The target is nucleotide pyrophosphohydrolase: MDINNLIEKSHNIAISKGWWDKEREIPELIALIHSELSEALEEYRTGENLDIRYENNKPEGFVVELADVLIRIFDLSGKYKIDLKKALETKLKYNETREYRHGNKKA

The starting antibody Fv, numbered sequentially along each chain: VH: EVKLVESGGGLVKPGGSLKLSCAASGFDIDYAEISWVRQTPEKRLEWVATIYGDVEKAYSLDSVKGRFTFFRDNARNTLYLQMSSLRSEDTAMYFCSRINPYEYTAYWGQGTLVTVSS VL: DVLMTQTPLSLPVGLGDQASISCRSSQSLLLVPNLSLLEWYLQKPGQSPKLLIYKASIRASGVPDRFSGSGSGTDFTLKISRVEAEDLGVYYCFQDRHYPRTFGGGTKLEIK

Predicted complex (target, then binder):
Amino acid sequence: MDINNLIEKSHNIAISKGWWDKEREIPELIALIHSELSEALEEYRTGENLDIRYENNKPEGFVVELADVLIRIFDLSGKYKIDLKKALETKLKYNETREYRHGNKKA
Amino acid sequence: EVKLVESGGGLVKPGGSLKLSCAASGFDIDYAEISWVRQTPEKRLEWVATIYGDVEKAYSLDSVKGRFTFFRDNARNTLYLQMSSLRSEDTAMYFCSRINPYEYTAYWGQGTLVTVSS
Amino acid sequence: DVLMTQTPLSLPVGLGDQASISCRSSQSLLLVPNLSLLEWYLQKPGQSPKLLIYKASIRASGVPDRFSGSGSGTDFTLKISRVEAEDLGVYYCFQDRHYPRTFGGGTKLEIK
Repeated sequence: MDINNLIEKSHNIAISKGWWDKEREIPELIALIHSELSEALEEYRTGENLDIRYENNKPEGFVVELADVLIRIFDLSGKYKIDLKKALETKLKYNETREYRHGNKKA
Repeated sequence: EVKLVESGGGLVKPGGSLKLSCAASGFDIDYAEISWVRQTPEKRLEWVATIYGDVEKAYSLDSVKGRFTFFRDNARNTLYLQMSSLRSEDTAMYFCSRINPYEYTAYWGQGTLVTVSS
Repeated sequence: DVLMTQTPLSLPVGLGDQASISCRSSQSLLLVPNLSLLEWYLQKPGQSPKLLIYKASIRASGVPDRFSGSGSGTDFTLKISRVEAEDLGVYYCFQDRHYPRTFGGGTKLEIK
């Protein structure tokens, strides 16, 4: 799975469906991501299993809400030309070199 | 290897029609950003249209709206440009291009010549 | 429409010289601070255009480091530090901030 392909597809679908017909502010985009996370929490609270379920051919469930979070992050990254793949690789490489449990501090 | 090949150009009278093809290989055109750019005989480059997926949301020059339509054939990995009501000012070399800003690359075909003349 | 004005229209140079090409837009190309949606292309004789610079200053893959872009907002510059024979052709700036997307009129780089 290539992050750059997911970013391109997410953003181009959003453009093609008119999501970007008007400019959107970064704070609004972040608030929408929080909204998806709140929906994921609500799905967990209902005791649903973690599998995708379908209601009227619409995918639903906890894992779908997590996917919505990622899609919104990818769309934002596409709009603002953010090299998210490099950011992820850089952070993961840094995490490999960190001391065990932050040198015994709570993470 | 990423490659784009345009075809379908030719000589046509004013008011006529042509259908151009942009055949892609090395990537899926489904929701890829594809642009049509034309180069006039005076060597000016003119952006014509960009298609992201749903052709209802294609962006294009006002001068070609209603005359140029686009559709995507994912099974053939090909984007089509249907031109109608052609005018002499539509005479140009037509390129399709794919820009991948996440890989810092751009790909252009070799172009297909459209000549609109009596 | 955003007008893209390139200067000069023709730039004769000697091999090894520095070349500088200007592009000015009639509207700001900033999407957010420090992000200008401006690209530079080179079209060699008989070839399709090739991307040199995007985001005003980032070299495309495989482009030699003698090419550099600078500028922001409305004023942009492409510099070639040591012109080689393979650099000859027509240079175009291109804006992707506003629809319709528009090209500059071109600058022909040629040997004097």

All structures and outcomes here are computed predictions, plausible but untested by experiment.

## Variant 1: Asparagine and arginine

VH D54N with VL L31R is predicted to impair binding. Originally, VH Asp54 forms a salt bridge with target Lys17, and VL Leu31 rests against target Lys79 and Tyr80. The swaps remove the first residue's charge and make the second positive, but the variant cannot be placed reliably. The starting Fv remains the working design.

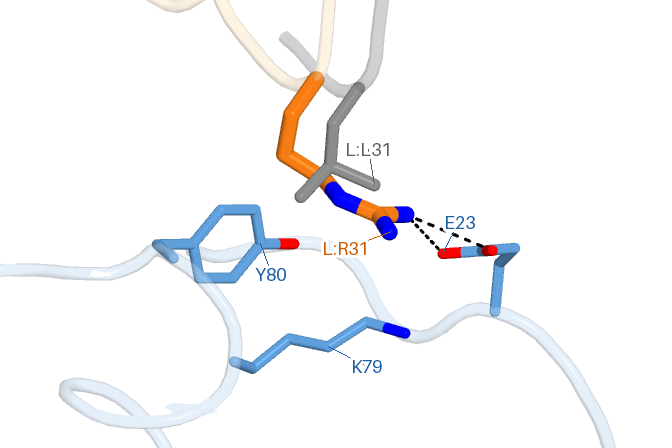
VL L31R near target Glu23, Lys79 and Tyr80, with the old side chain gray, the new one orange and target residues blue. The close-ups each come from a single predicted structure, whose polar contacts are dashed; the discussion ignores those that don't recur across predictions.

## Variant 2: Reshaping both chains

VH Y52M/R98K with VL L31Y/L35V gives a large predicted loss. The swaps alter VH Tyr52, which lies against target Asn12 and Ile15, VH Arg98, which pairs with target Glu8, and both VL leucines on target Tyr80. Lysine keeps arginine's charge with less reach, though the new geometry is too uncertain to assign blame.

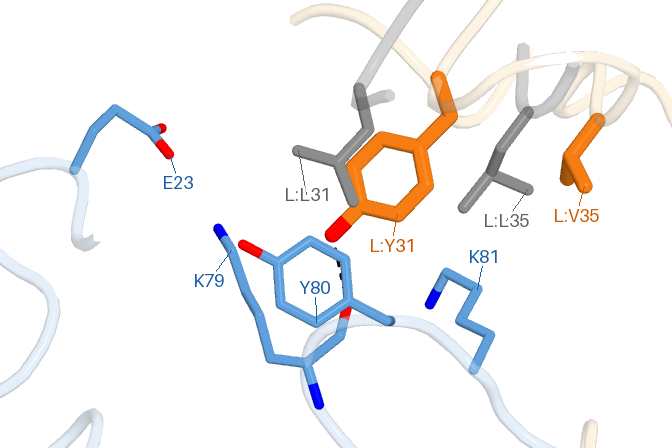
VL L31Y/L35V near target Glu23, Lys79, Tyr80 and Lys81.

## Variant 3: Smaller residues in CDR-H2

VH D54S/K57G with VL L31F is expected to hurt badly. No dependable pose emerges, but serine and glycine cannot reproduce the salt bridges from VH Asp54 and Lys57 to target Lys17 and Asp21.

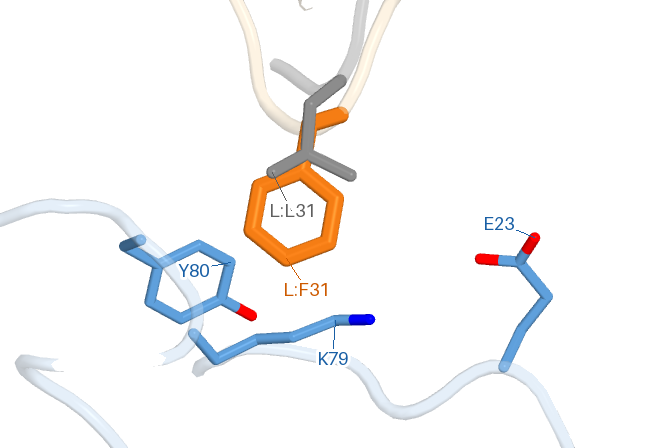
VL L31F near target Glu23, Lys79 and Tyr80.

## Variant 4: Lysine in CDR-H1

VH Y31K/D54E with VL L35V is predicted to impair binding sharply. VH Tyr31 lies across target Lys9, Asn12 and Ile13. Trading its ring for a positive charge near that lysine may be unfavorable, although the new contacts are unresolved.

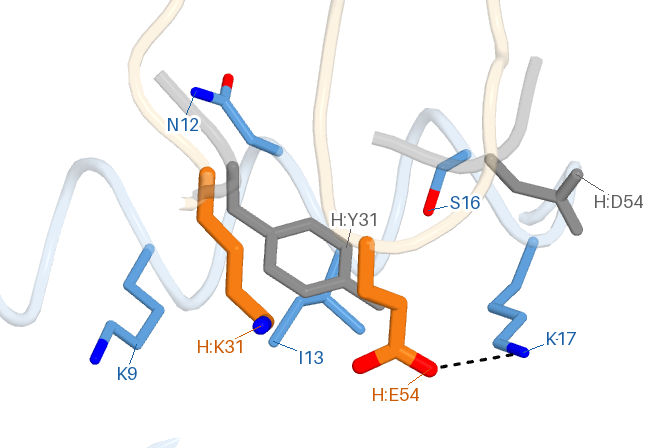
VH Y31K/D54E near target Lys9, Asn12, Ile13 and Lys17.

## Variant 5: Tryptophan in CDR-L2

VH R98N with VL K55W brings a large predicted loss. Asparagine cannot keep VH Arg98's salt bridge to target Glu8, and a bulky ring replaces VL Lys55, which hydrogen-bonds to the backbone of target Lys81. How this variant would sit is unclear.

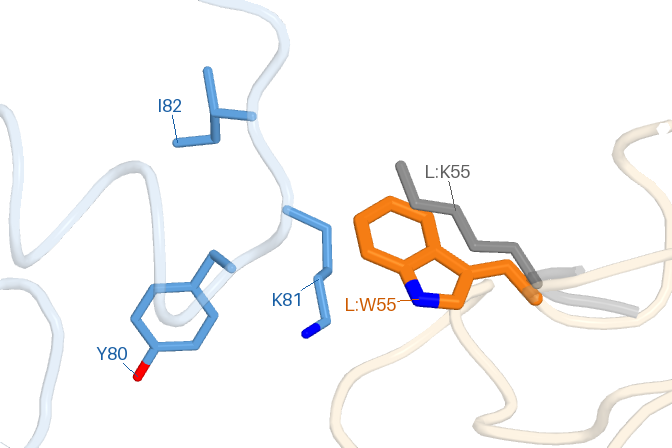
VL K55W, overlaid on the working design's pose, near target Tyr80, Lys81 and Ile82.

## Variant 6: A charge reversal in CDR-H2

VH D54T/K57E with VL L31F is expected to hurt. Threonine gives up the charge that paired with target Lys17, and glutamate could repel target Asp21, formerly VH Lys57's partner. Without a trustworthy pose, this remains an inference.

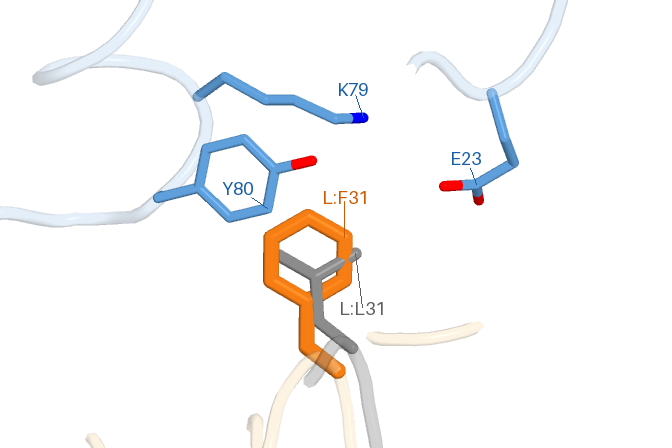
VL L31F beside target Glu23, Lys79 and Tyr80.

## Variant 7: Acids to bases

For VH E33K/E103R, the predicted loss is large. VH Glu33 only grazes target Glu8 and Asn12, while VH Glu103 sits near target Asp2 and hydrogen-bonds to target Asn4. Positive charges look sensible beside those acids, yet no reliable complex emerges, and the old contacts do not settle why.

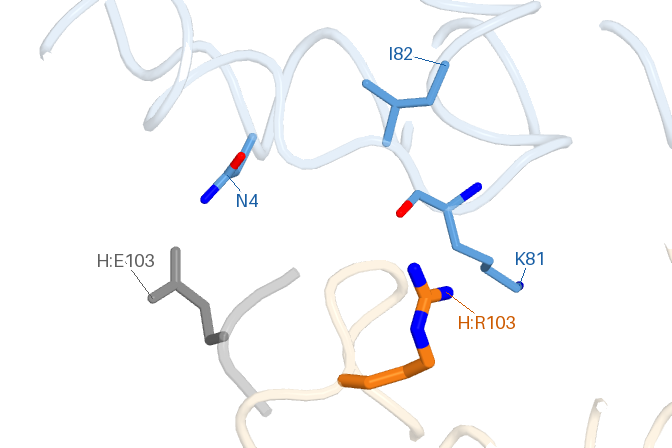
VH E103R, overlaid on the working design's pose, near target Asn4, Lys81 and Ile82.

## Variant 8: Relocating an acid

VH E33S/G53D is predicted to improve binding. Where VH Gly53 only brushed target Ser16, aspartate settles against target Asn12 and Ile13. VH Ser33 stays in light contact, and may help by removing a negative charge near target Glu8. Elsewhere, VH Asp30 gains a salt bridge to target Lys9, while VH Lys57 loses its bridge to target Asp21. This becomes the working design.

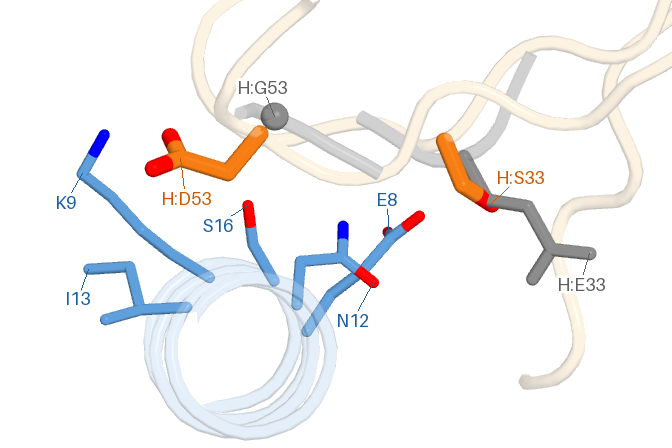
VH E33S/G53D near target Glu8, Lys9, Asn12, Ile13 and Ser16.

## Variant 9: Across the VH loops

VH S33G/D54L/Y59S/Y102F produces a predicted loss. VH Gly33 gains a backbone hydrogen bond with target Glu8, and VH Leu54 and Phe102 add packing. However, VH Ser59 gives up the tyrosine's contacts with target Ile15 and Asp21, which may outweigh those additions.

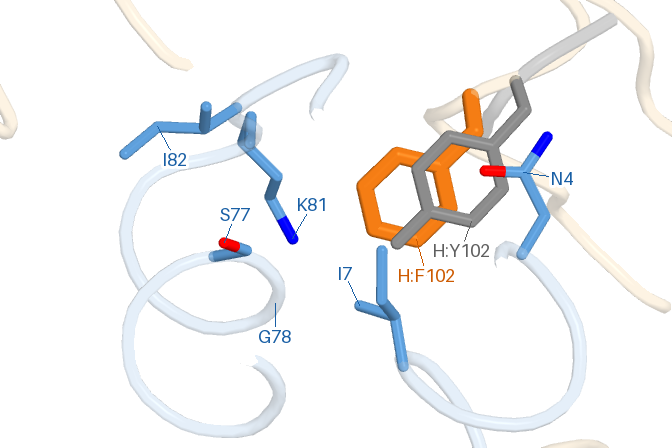
VH Y102F near target Asn4, Ile7 and Lys81.

## Variant 10: Back to glycine

VH S33Q/D53G/A106S with VL R101Y is expected to hurt. VH Gly53 loses the aspartate's fit against target Asn12 and Ile13, and the bridge from VH Asp30 to target Lys9 disappears. VH Gln33's backbone hydrogen bond with target Glu8 and a restored bridge to target Asp21 apparently do not compensate.

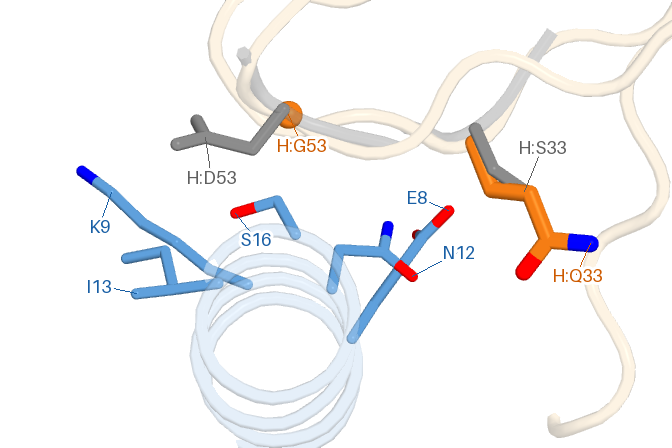
VH S33Q/D53G near target Glu8, Lys9, Asn12 and Ile13.

## Variant 11: Methionine and tyrosine

VH D53M/K57Y is predicted to impair binding. VH Met53 still lies against target Asn12 and Ile13, while VH Tyr57 keeps contact with target Ser16 and adds a hydrogen bond to target Asp21. These contacts leave the loss unexplained.

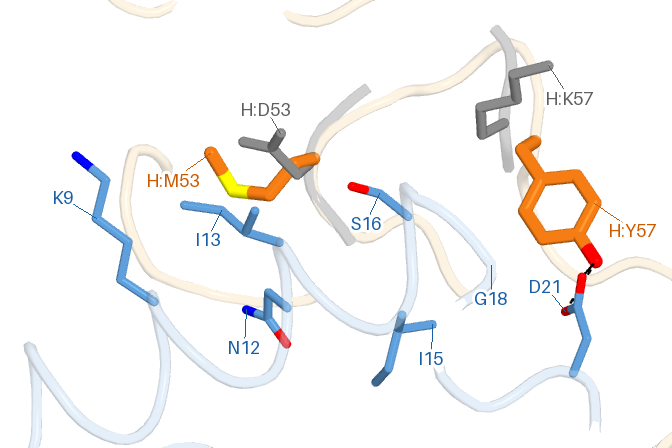
VH D53M/K57Y near target Asn12, Ile13, Ser16 and Asp21.

## Variant 12: A ring in CDR-H1

VH D30Y with VL S36N/R101F yields a predicted gain. VH Tyr30 trades the salt bridge with target Lys9 for packing and a backbone hydrogen bond, while VH Asp53 takes over the bridge. This plausibly suits lysine, which has both a greasy stem and a charged tip. Neither VL position touches the target steadily, though indirect effects are possible. All three swaps carry forward.

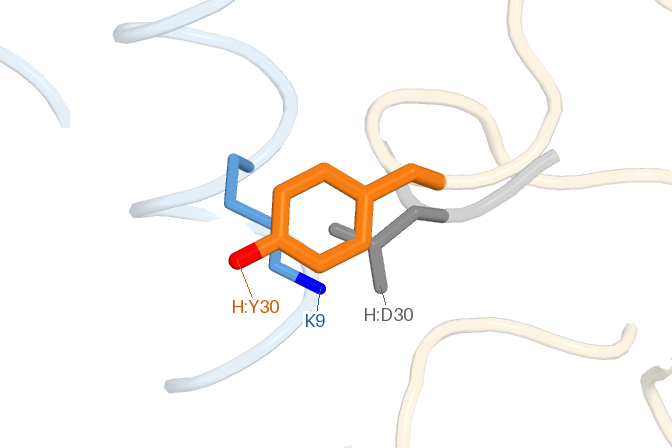
VH D30Y beside target Lys9.

## Variant 13: More hydrophobic side chains

VH Y31F/Y52V/D53M with VL Y54F is expected to hurt substantially. All the new side chains make contact, but VH Met53 cannot form the salt bridge with target Lys9, and VH Tyr30 lets go of that lysine too. Added packing elsewhere seems a poor substitute.

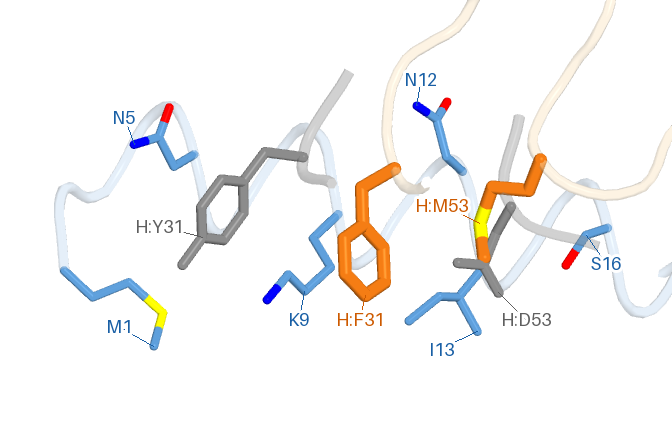
VH Y31F/D53M near target Asn5, Lys9, Asn12 and Ile13.

## Variant 14: Glutamine and valine

With VH S33Q/D53V comes a large predicted loss. VH Gln33 hardly engages the target, and VH Val53 rests on target Asn12 and Ile13. Again, target Lys9 loses both its salt bridge and VH Tyr30, suggesting that the aspartate supports the whole arrangement.

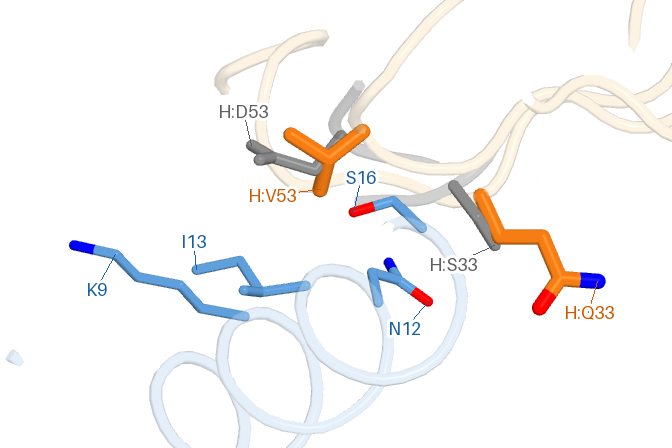
VH S33Q/D53V near target Lys9, Asn12, Ile13 and Ser16.

## Variant 15: Lysine in CDR-H2

VH Y59K/I99L is expected to help. VH Tyr59 leaned on target Ile15 and hydrogen-bonded to its backbone and to target Asp21. Lysine exchanges these contacts for a salt bridge to that aspartate, and VH Asp53 and Asp54 gain backbone hydrogen bonds with target Ser16. Charge pairing is a likely contributor, though VH Leu99, which has no stable target contact, could act indirectly. Both swaps join the working design.

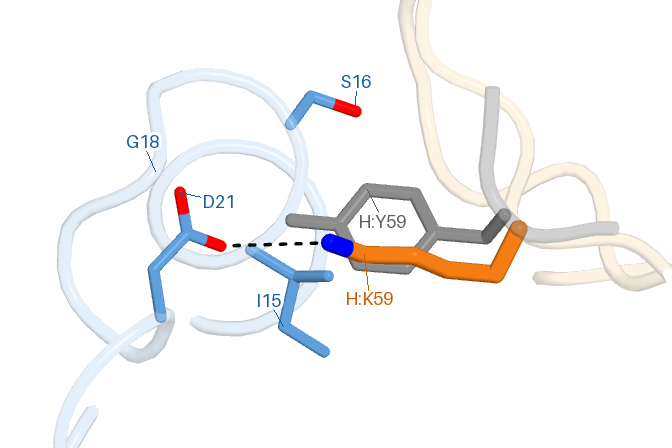
VH Y59K near target Ile15, Ser16, Gly18 and Asp21.

## Variant 16: CDR-H3 and CDR-L1

VH N100V/Y104K with VL L31F/L35K is predicted to impair binding severely. VL Phe31 keeps the leucine's contact with target Tyr80 but not Lys79, and VL Lys35 leaves target Tyr80 altogether. The VH swaps offer little contact in return. Thinner hydrophobic cover on this patch may explain the result.

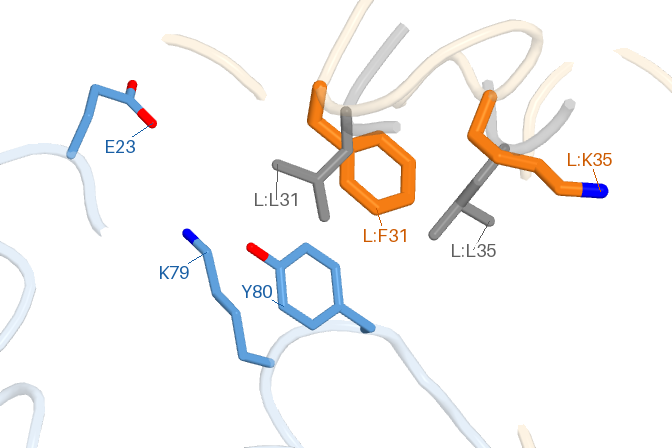
VL L31F/L35K near target Glu23, Lys79 and Tyr80.

## Variant 17: Prolines and charges

VH V55P/T105R with VL L35P/I58E gives a predicted gain. Only VL Pro35 contacts the target consistently, extending the leucine's packing on target Tyr80 to include Lys81. Its rigid, nonpolar ring may suit this spot, but its effect is not isolated. The gain comes even though VL Val32 leaves target Tyr80 and VL Arg97 approaches the like-charged target Lys79. All four swaps are kept.

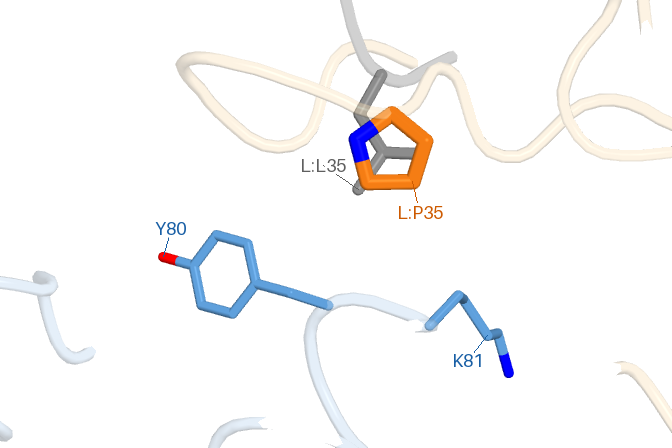
VL L35P beside target Tyr80 and Lys81.

## What this target wants

Variant 17 is the best design overall, with a large predicted gain over the start: VH: EVKLVESGGGLVKPGGSLKLSCAASGFDIYYASISWVRQTPEKRLEWVATIYDDPEKAKSLDSVKGRFTFFRDNARNTLYLQMSSLRSEDTAMYFCSRLNPYEYRAYWGQGTLVTVSS VL: DVLMTQTPLSLPVGLGDQASISCRSSQSLLLVPNPNLLEWYLQKPGQSPKLLIYKASERASGVPDRFSGSGSGTDFTLKISRVEAEDLGVYYCFQDRHYPFTFGGGTKLEIK

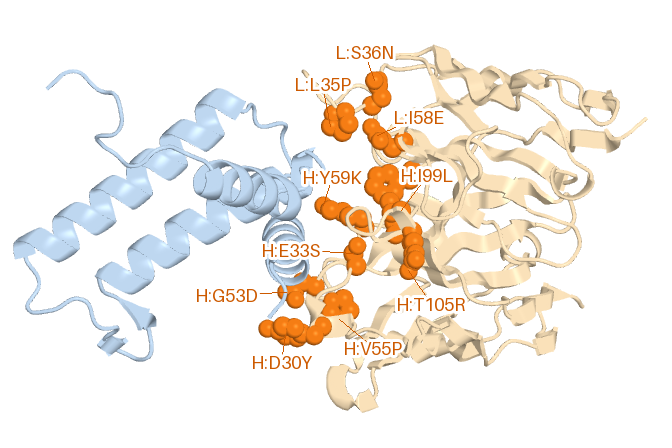
The final complex, with the target pale blue, the binder pale orange and side chains changed from the start as orange spheres.

Along the target helix from Asn4 to Ser16, the predictions favor aromatic packing combined with well-placed charges. VH Tyr30, Tyr31, Tyr52 and Tyr102 supply the rings. VH Asp53 pairs with target Lys9, and VH Arg98 with target Glu8, beside a small, neutral VH Ser33. In the adjoining loop, target Asp21 and Glu23 meet the positive VH Lys59 and VL Arg97.

Around target Lys79 to Lys81, the predictions favor nonpolar, nonaromatic side chains: leucine at VL 31 and proline or leucine at VL 35, with VL Lys55 hydrogen-bonding to the target backbone.

They disfavor replacing VH Asp53, Asp54, Lys57 or Arg98, replacing VL Leu31, and putting valine or lysine at VL 35. Every swap comes with others, so these are patterns rather than isolated effects. The clearest is that extra hydrophobic packing is not predicted to make up for releasing target Lys9.